# Mutations in a minibinder against nucleoside 2-deoxyribosyltransferase

The starting design was an 89-residue helical minibinder set against a largely helical surface of nucleoside 2-deoxyribosyltransferase from Actinomycetes. All structures and effects on binding were computed, not measured.

Target: MSARELTICSSSKYYDVVRTVTGHLAERGITVNTPRFDFNEELVEVTPEQKRKLTHEFLDKIRRSAAIYIVAGDGYTGRSVCIETGFAAALGLPVYISEPPAEAAVAALVTAVVSTADAPDFLAGALTDGS

Starting binder: SEEERQEWLEELLYEALEIYFENLPEDDDDDDADNTAIILANAFAYVNAKINGDPDKAAFFEAIMEEYADPEAMDLYKQMMELARRYLQ

Backbone model:
Amino acid sequence: MSARELTICSSSKYYDVVRTVTGHLAERGITVNTPRFDFNEELVEVTPEQKRKLTHEFLDKIRRSAAIYIVAGDGYTGRSVCIETGFAAALGLPVYISEPPAEAAVAALVTAVVSTADAPDFLAGALTDGS
Amino acid sequence: SEEERQEWLEELLYEALEIYFENLPEDDDDDDADNTAIILANAFAYVNAKINGDPDKAAFFEAIMEEYADPEAMDLYKQMMELARRYLQ
Repeated sequence: MSARELTICSSSKYYDVVRTVTGHLAERGITVNTPRFDFNEELVEVTPEQKRKLTHEFLDKIRRSAAIYIVAGDGYTGRSVCIETGFAAALGLPVYISEPPAEAAVAALVTAVVSTADAPDFLAGALTDGS
Repeated sequence: SEEERQEWLEELLYEALEIYFENLPEDDDDDDADNTAIILANAFAYVNAKINGDPDKAAFFEAIMEEYADPEAMDLYKQMMELARRYLQ
């Protein structure tokens, strides 16, 4: 059985947590797509055309994945993560999140809440399902 | 066929995303989710529910979009529903 592919969705506020979780997932043989850690749209001016292109590229990673995992803090998900969640849900992908989301509209799209501490083992089990 | 249905779904989702970007100014990804992002996300879920024949979920997602369609977001909501009707016929 080959490793499974997962996309992590998060606002930049939680990228330190994303780095940690990604490392633990990789130790378990999961291929992880992450946001760009070295890119902060607040510090670099991004044109609307560039943002559209970056969004499409990230959504393509989600489309190739078996699931998404959202890293949230204090129920906060943000605009981009909200869109990414809806996209994954529409494709029928499981949507896992680190904490219950504050927005009911996002909560409706979530498959399960899985803490960052539990996520590496949980996702390794969920994504390693043999053919 | 299921493959043709999946292709239509993906085409619809990317078209909806283009409509969303055509109607928004430059944005800050770290802000709270706003009405337009919620409408787009639930439009995606609405289409999936309709394709899977789940009218209760489809009605739930539509109701969320209606709740968030304030006067500034109403045009986006209408465009999303028109797009969905075109692809789901």

On binder helix 1, Glu10, Tyr14 and Glu18 made polar contacts with target Arg63, Asp60 and Arg52, respectively, while Leu13 rested against target Phe87, Ala90 and Leu91. An acidic loop engaged target Arg79, helix 2 covered target Cys82, Ile83 and Gly86, and helix 3 reached target Ala108 and Leu109. Each variant was built on and compared with the current lead, initially this design.

## Glutamate 18 to aspartate, leucine 40 to glutamate

This pair was computed to be unfavorable and was discarded. Asp18 preserved the salt bridge to target Arg52 and the hydrogen bond to His56. Glu40 placed a charge against hydrophobic target Ile83, a plausible cost, although neither mutation was tested alone.

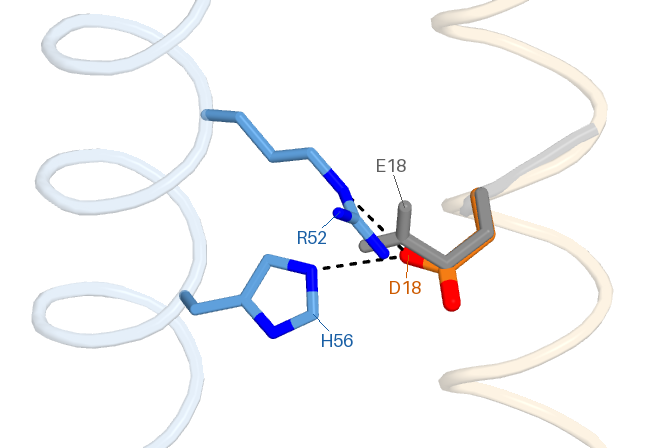
Glutamate 18 to aspartate near target Arg52 and His56, with the old side chain gray, the new one orange and target residues blue. Dashes in these pictures mark polar contacts in a single prediction; some don't hold up in repeat predictions, and the text doesn't count them.

## Threonine 36 to methionine

Predicted affinity rose with methionine, and this variant became the current lead. Neither residue made a persistent contact with the target, so the contacts did not explain the gain.

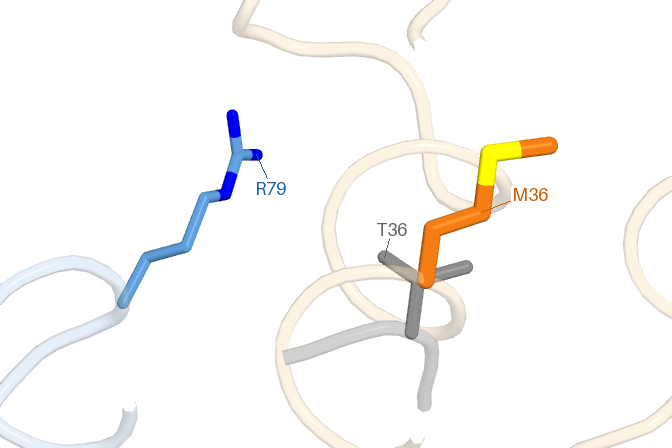
Threonine 36 to methionine, with target Arg79.

## Leucine 9 to phenylalanine, glutamate 18 to leucine, aspartate 34 to leucine

These mutations were predicted to be very harmful and were dropped. In the current lead, Leu9 touched target Leu91, while Glu18 and Asp34 paired with target Arg52 and Arg79. Leucine cannot form those salt bridges, but the variant could not be placed reliably on the target, leaving that explanation tentative.

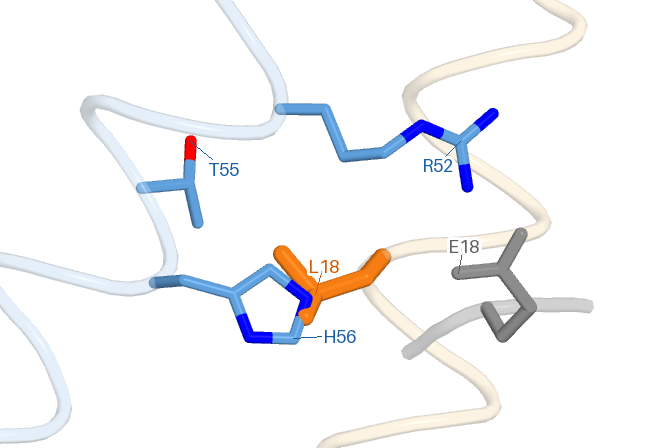
Glutamate 18 to leucine, superimposed on the earlier pose, with target Arg52, Thr55 and His56.

## Tyrosine 14 to asparagine, alanine 37 to tryptophan

The modelled interaction became much weaker, and the pair was rejected. Tyr14 had contacted target His56 and Phe87 and hydrogen-bonded to Asp60; Asn14 only grazed target Arg63. Trp37 still met target Arg79 and Ile83, but its bulk may have displaced binder Tyr20, which lost contact with Ile83.

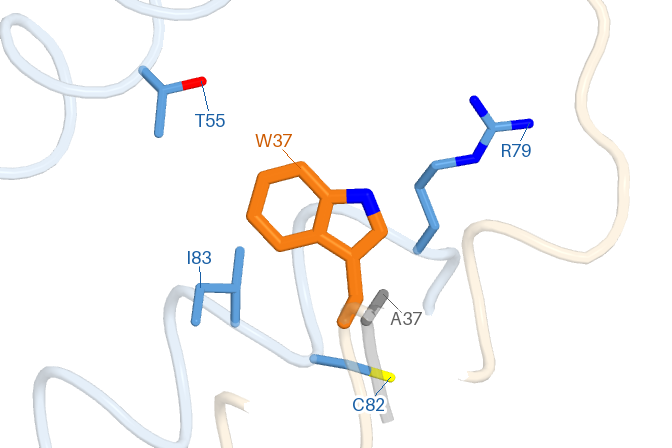
Alanine 37 to tryptophan, with target Arg79, Cys82 and Ile83.

## Glutamate 18 to lysine

Lysine here was expected to reduce affinity, so glutamate stayed. The salt bridge to target Arg52 disappeared, and Lys18 found no lasting partner. This single mutation suggested a preference for negative charge opposite that arginine.

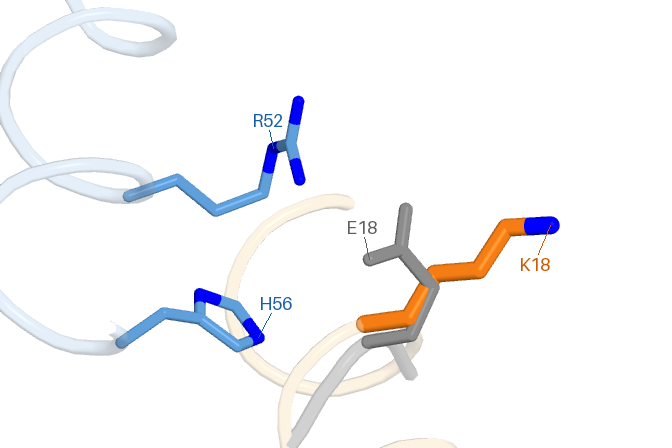
Glutamate 18 to lysine, with target Arg52 and His56.

## Glutamate 22 to alanine

Predicted affinity was essentially unchanged, and the alanine was not adopted. Position 22 made no consistent target contact with either side chain, which probably explained its tolerance.

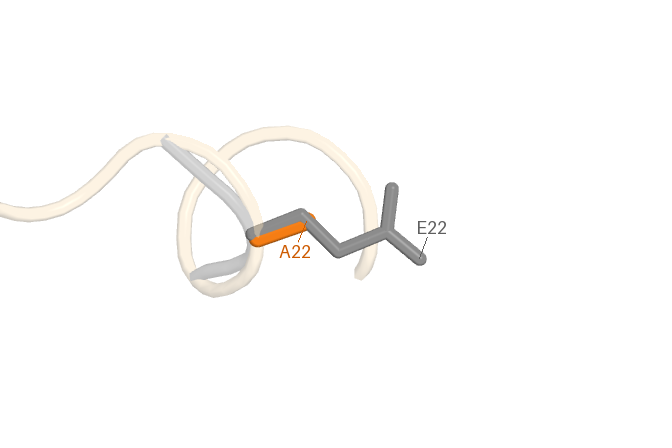
Glutamate 22 to alanine, with no target residue near enough to draw.

## Leucine 13 to valine, glutamate 18 to aspartate, aspartate 34 to tryptophan

Predicted affinity fell, and none of these mutations was kept. The shorter Val13 still reached target Phe87 but lost Ala90 and Leu91, while Asp18 retained the salt bridge to target Arg52. Trp34 exchanged a salt bridge with target Arg79 for packing against Gly78, Arg79, Cys82 and Glu103. The added surface apparently did not offset the losses.

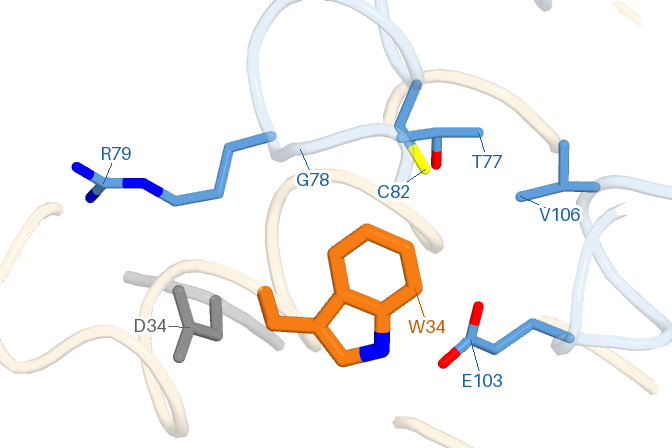
Aspartate 34 to tryptophan, with target Gly78, Arg79, Cys82 and Glu103.

## Tyrosine 14 to glutamate, tyrosine 20 to alanine

Replacing both tyrosines was computed to be strongly unfavorable, and the current lead stood. Glu14 gained a salt bridge to target Arg63 but gave up His56, Asp60 and Phe87, and Ala20 no longer reached target Ile83. A new charge pair seemed a poor substitute for the aromatic packing.

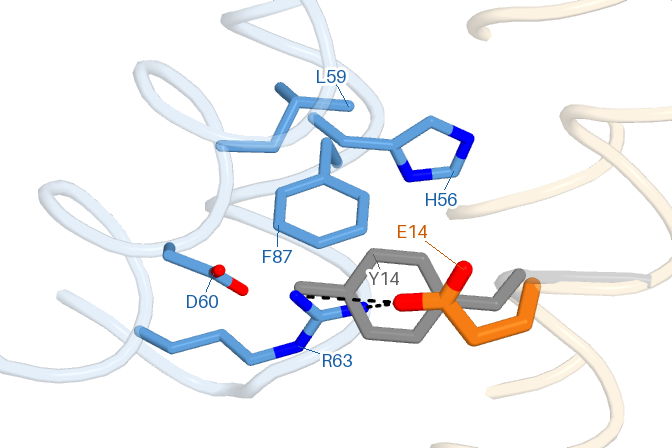
Tyrosine 14 to glutamate, with target His56, Asp60, Arg63 and Phe87.

## Leucine 9 to lysine, glutamate 10 to lysine, leucine 13 to valine

This combination was expected to reduce affinity greatly and was set aside. Lys9 merely brushed target Ala90 and Leu91, Lys10 lost contact with target Arg63, and Val13 retained only target Phe87. Poorer coverage of the hydrophobic patch and repulsion from the arginine could both have contributed.

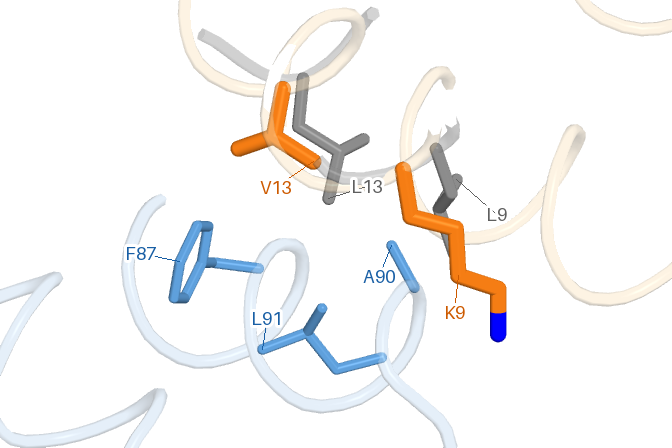
Leucine 13 to valine and leucine 9 to lysine, with target Phe87, Ala90 and Leu91.

## Tyrosine 20 to proline, aspartate 34 to tyrosine

Predicted affinity fell sharply, and neither mutation was retained. Pro20 lost the contact with target Ile83 and, lacking a backbone amide hydrogen, may have distorted helix 1. Tyr34, like the earlier tryptophan, lay against target Gly78, Arg79, Cys82 and Glu103 at the expense of the salt bridge.

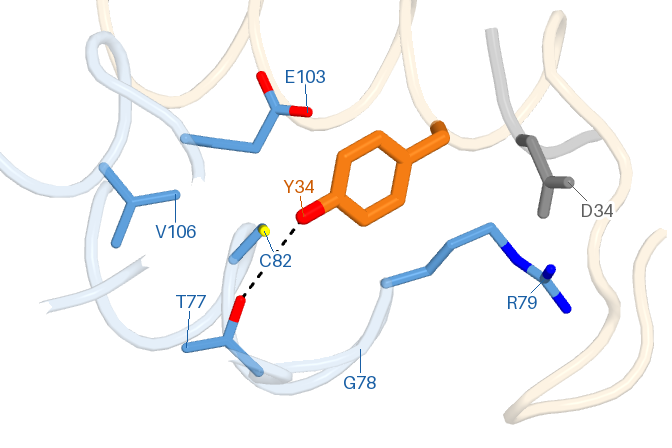
Aspartate 34 to tyrosine, with target Gly78, Arg79, Cys82 and Glu103.

## Aspartate 28 to alanine

This mutation was predicted to be harmless but offered no clear gain and was not kept. Asp28 had formed a salt bridge with target Lys51 and a backbone hydrogen bond to Arg79. Both vanished, but binder Asp30 gained a salt bridge to target Arg79, suggesting that the acidic loop could compensate.

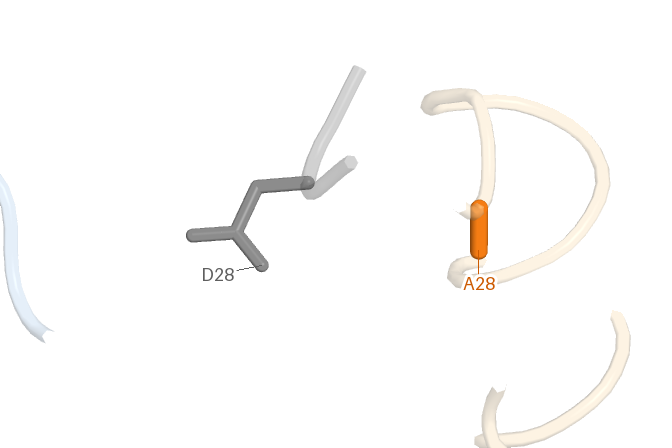
Aspartate 28 to alanine, with the old binder superimposed on the new pose and no target residue within drawing range.

## Leucine 13 to lysine, phenylalanine 21 to arginine

With these basic residues the modelled interaction grew far weaker, and both were rejected. Lys13 paired with target Asp60 but left Ala90 and Leu91, and binder Tyr14 lost its own hydrogen bond to Asp60. Phe21 had rested against target Lys51, Arg52 and Thr55; arginine instead brought a probably repulsive charge near Arg52.

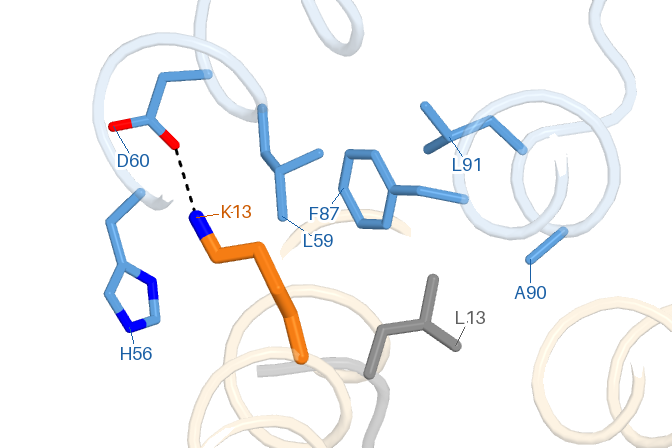
Leucine 13 to lysine, with target Leu59, Asp60, Phe87, Ala90 and Leu91.

## Alanine 33 to leucine, alanine 37 to serine, methionine 80 to leucine

Together these mutations were expected to enhance affinity, and all entered the current lead. Whereas Ala33 had touched target Arg79, Leu33 reached target Cys82, Glu103 and Val106. Ser37 added target Cys82 to its neighbors, and binder Asp31 gained hydrogen bonds to target Arg79 and Ser80. Binder position 80 remained outside the interface. A better-seated loop was a plausible cause, but no single mutation could be credited.

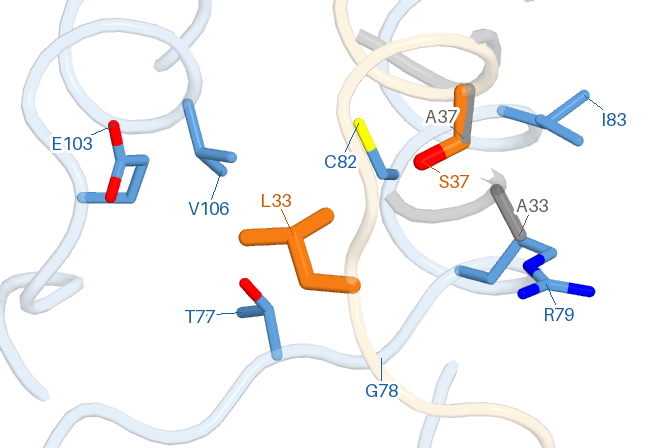
Alanine 33 to leucine and alanine 37 to serine, with the old binder superimposed on the new pose, near target Arg79, Cys82, Ile83, Glu103 and Val106.

## Glutamate 10 to lysine, alanine 41 to valine, asparagine 48 to valine

This variant was computed to be highly unfavorable and was discarded. Lys10 forfeited the salt bridge to target Arg63, and Val48 lost the hydrogen bonds to the backbone of target Ala89 and Ala90. Val41 touched target Gly86 as well as Cys82, possibly crowding closely packed helices.

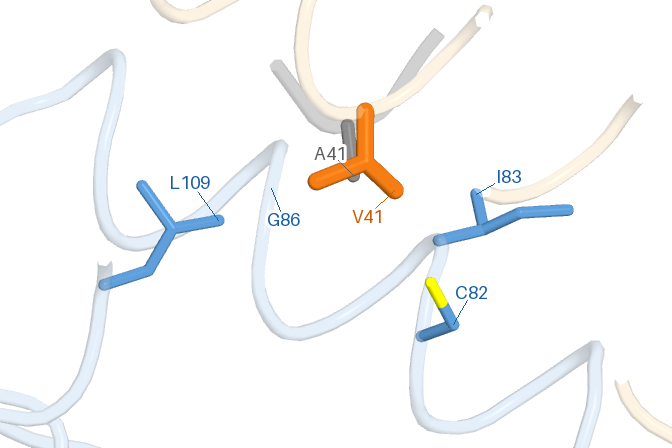
Alanine 41 to valine, with target Cys82, Ile83, Gly86 and Leu109.

## Aspartate 56 to glutamate

Lengthening this side chain left the modelled interaction about as strong, and aspartate was retained. Neither acid engaged the target consistently. Binder Ile64 lost contact with target Ala105 at no evident cost.

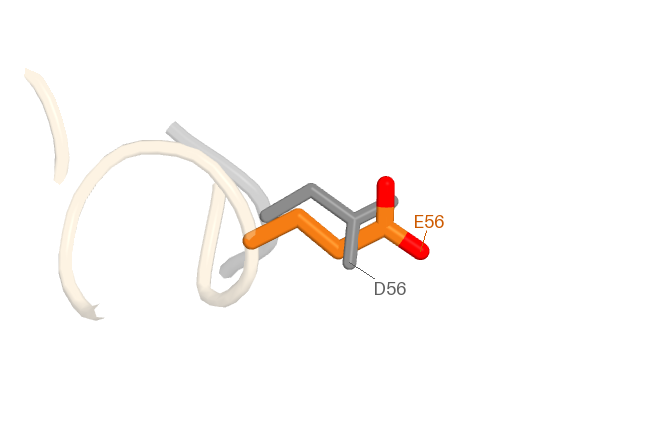
Aspartate 56 to glutamate, with no target residue close enough to show.

## Aspartate 28 to alanine, phenylalanine 61 to tyrosine

The pair was predicted to be harmful and was not carried forward. Ala28 lost a salt bridge to target Arg79, and binder Asp31 lost its recently acquired hydrogen bonds. Tyr61 contacted target Ala108 as well as Leu109, bringing a hydroxyl to a nonpolar patch. Ala28 had been tolerated earlier, but the loop contacts had since changed, so either mutation could have been responsible.

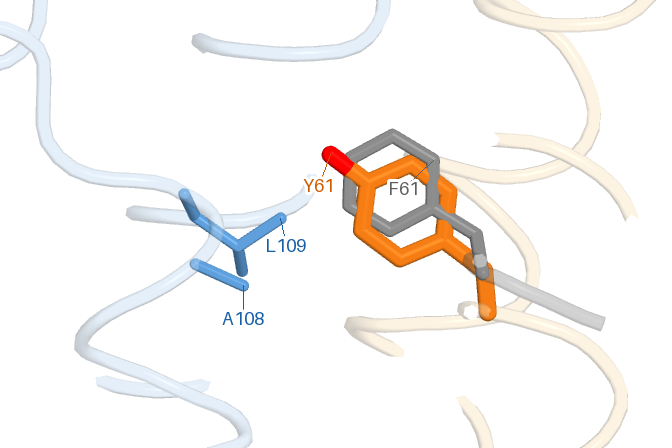
Phenylalanine 61 to tyrosine, with target Ala108 and Leu109.

## Asparagine 42 to glutamine, asparagine 48 to glycine

These mutations were predicted to be helpful, and both joined the current lead. Asn42 had only skimmed target Ala105 and Leu109, whereas the longer Gln42 hydrogen-bonded to the Ala105 backbone. Gly48 gave up the hydrogen bonds to target Ala89 and Ala90. The new bond may have outweighed that loss, although the two effects were not separated.

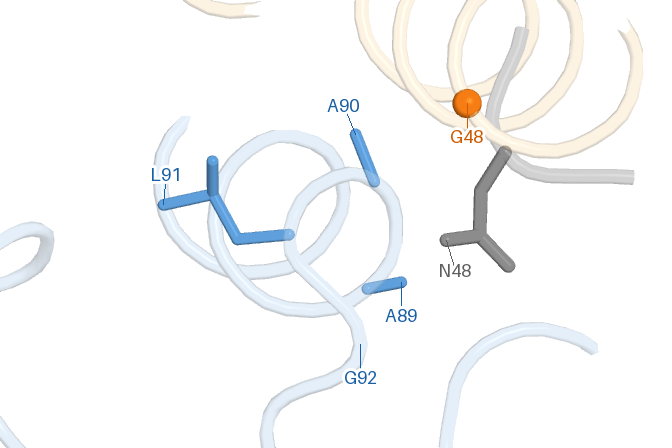
Asparagine 48 to glycine, with target Ala89, Ala90, Leu91 and Gly92.

## Tyrosine 20 to leucine, phenylalanine 44 to tyrosine, alanine 45 to valine

Predicted affinity fell steeply, leaving the current lead in place. Leu20 still met target Ile83, but Tyr44 lost that contact while remaining against target Gly86 and Phe87. Val45 lay against target Ala89 and Leu109, and several bonds between the loop and target Arg79 disappeared. Extra bulk and a hydroxyl on helix 2 may have disturbed a close fit.

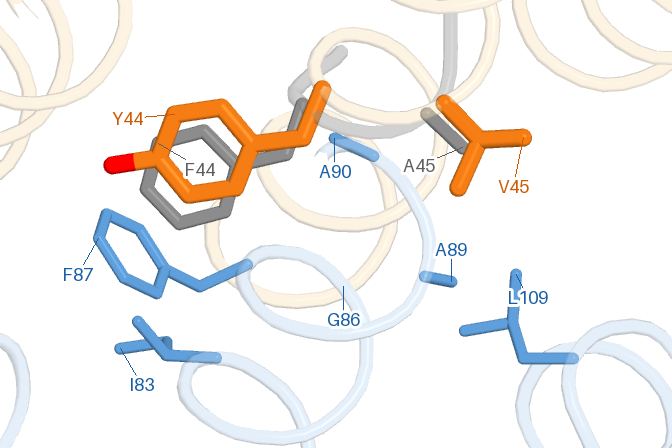
Phenylalanine 44 to tyrosine and alanine 45 to valine, with target Ile83, Gly86, Phe87, Ala89 and Leu109.

## Final design and target preferences

The best design carried threonine 36 to methionine, alanine 33 to leucine, alanine 37 to serine, methionine 80 to leucine, asparagine 42 to glutamine and asparagine 48 to glycine. It was computed to be far more favorable than the start, with a confidently predicted interface.

Final binder: SEEERQEWLEELLYEALEIYFENLPEDDDDDDLDNMSIILAQAFAYVGAKINGDPDKAAFFEAIMEEYADPEAMDLYKQLMELARRYLQ

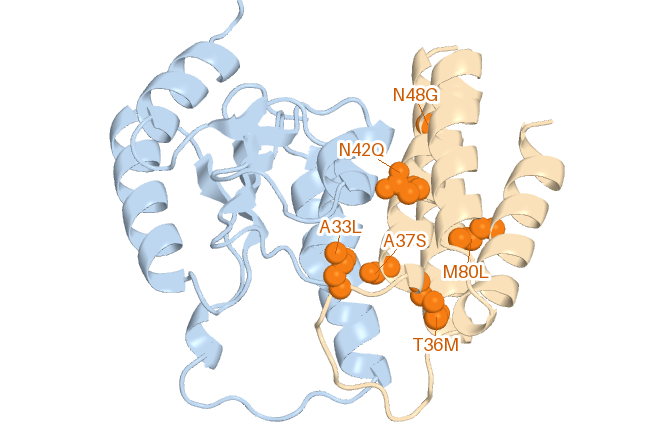
The final complex, with the target pale blue, the binder pale orange and side chains differing from the start as orange spheres.

The predictions favored a hydrophobic center: binder Leu9 and Leu13 against target Leu91, aromatic Tyr14 spanning target Phe87 and Asp60, Phe21 beside target Thr55, and Tyr20, Leu40 and Phe44 around target Ile83. At the edges they favored acids at binder positions 10, 18 and 34, facing target Arg63, Arg52 and Arg79. Leucine at 33 and a hydrogen-bonding glutamine at 42 accompanied predicted gains.

Most of these preferences were inferred from combined mutations. With that caveat, the predictions favored keeping binder positions 37, 41 and 45 small, and avoiding shortened or charged residues in the hydrophobic center, proline within helix 1, and positive charges opposite the target's arginines.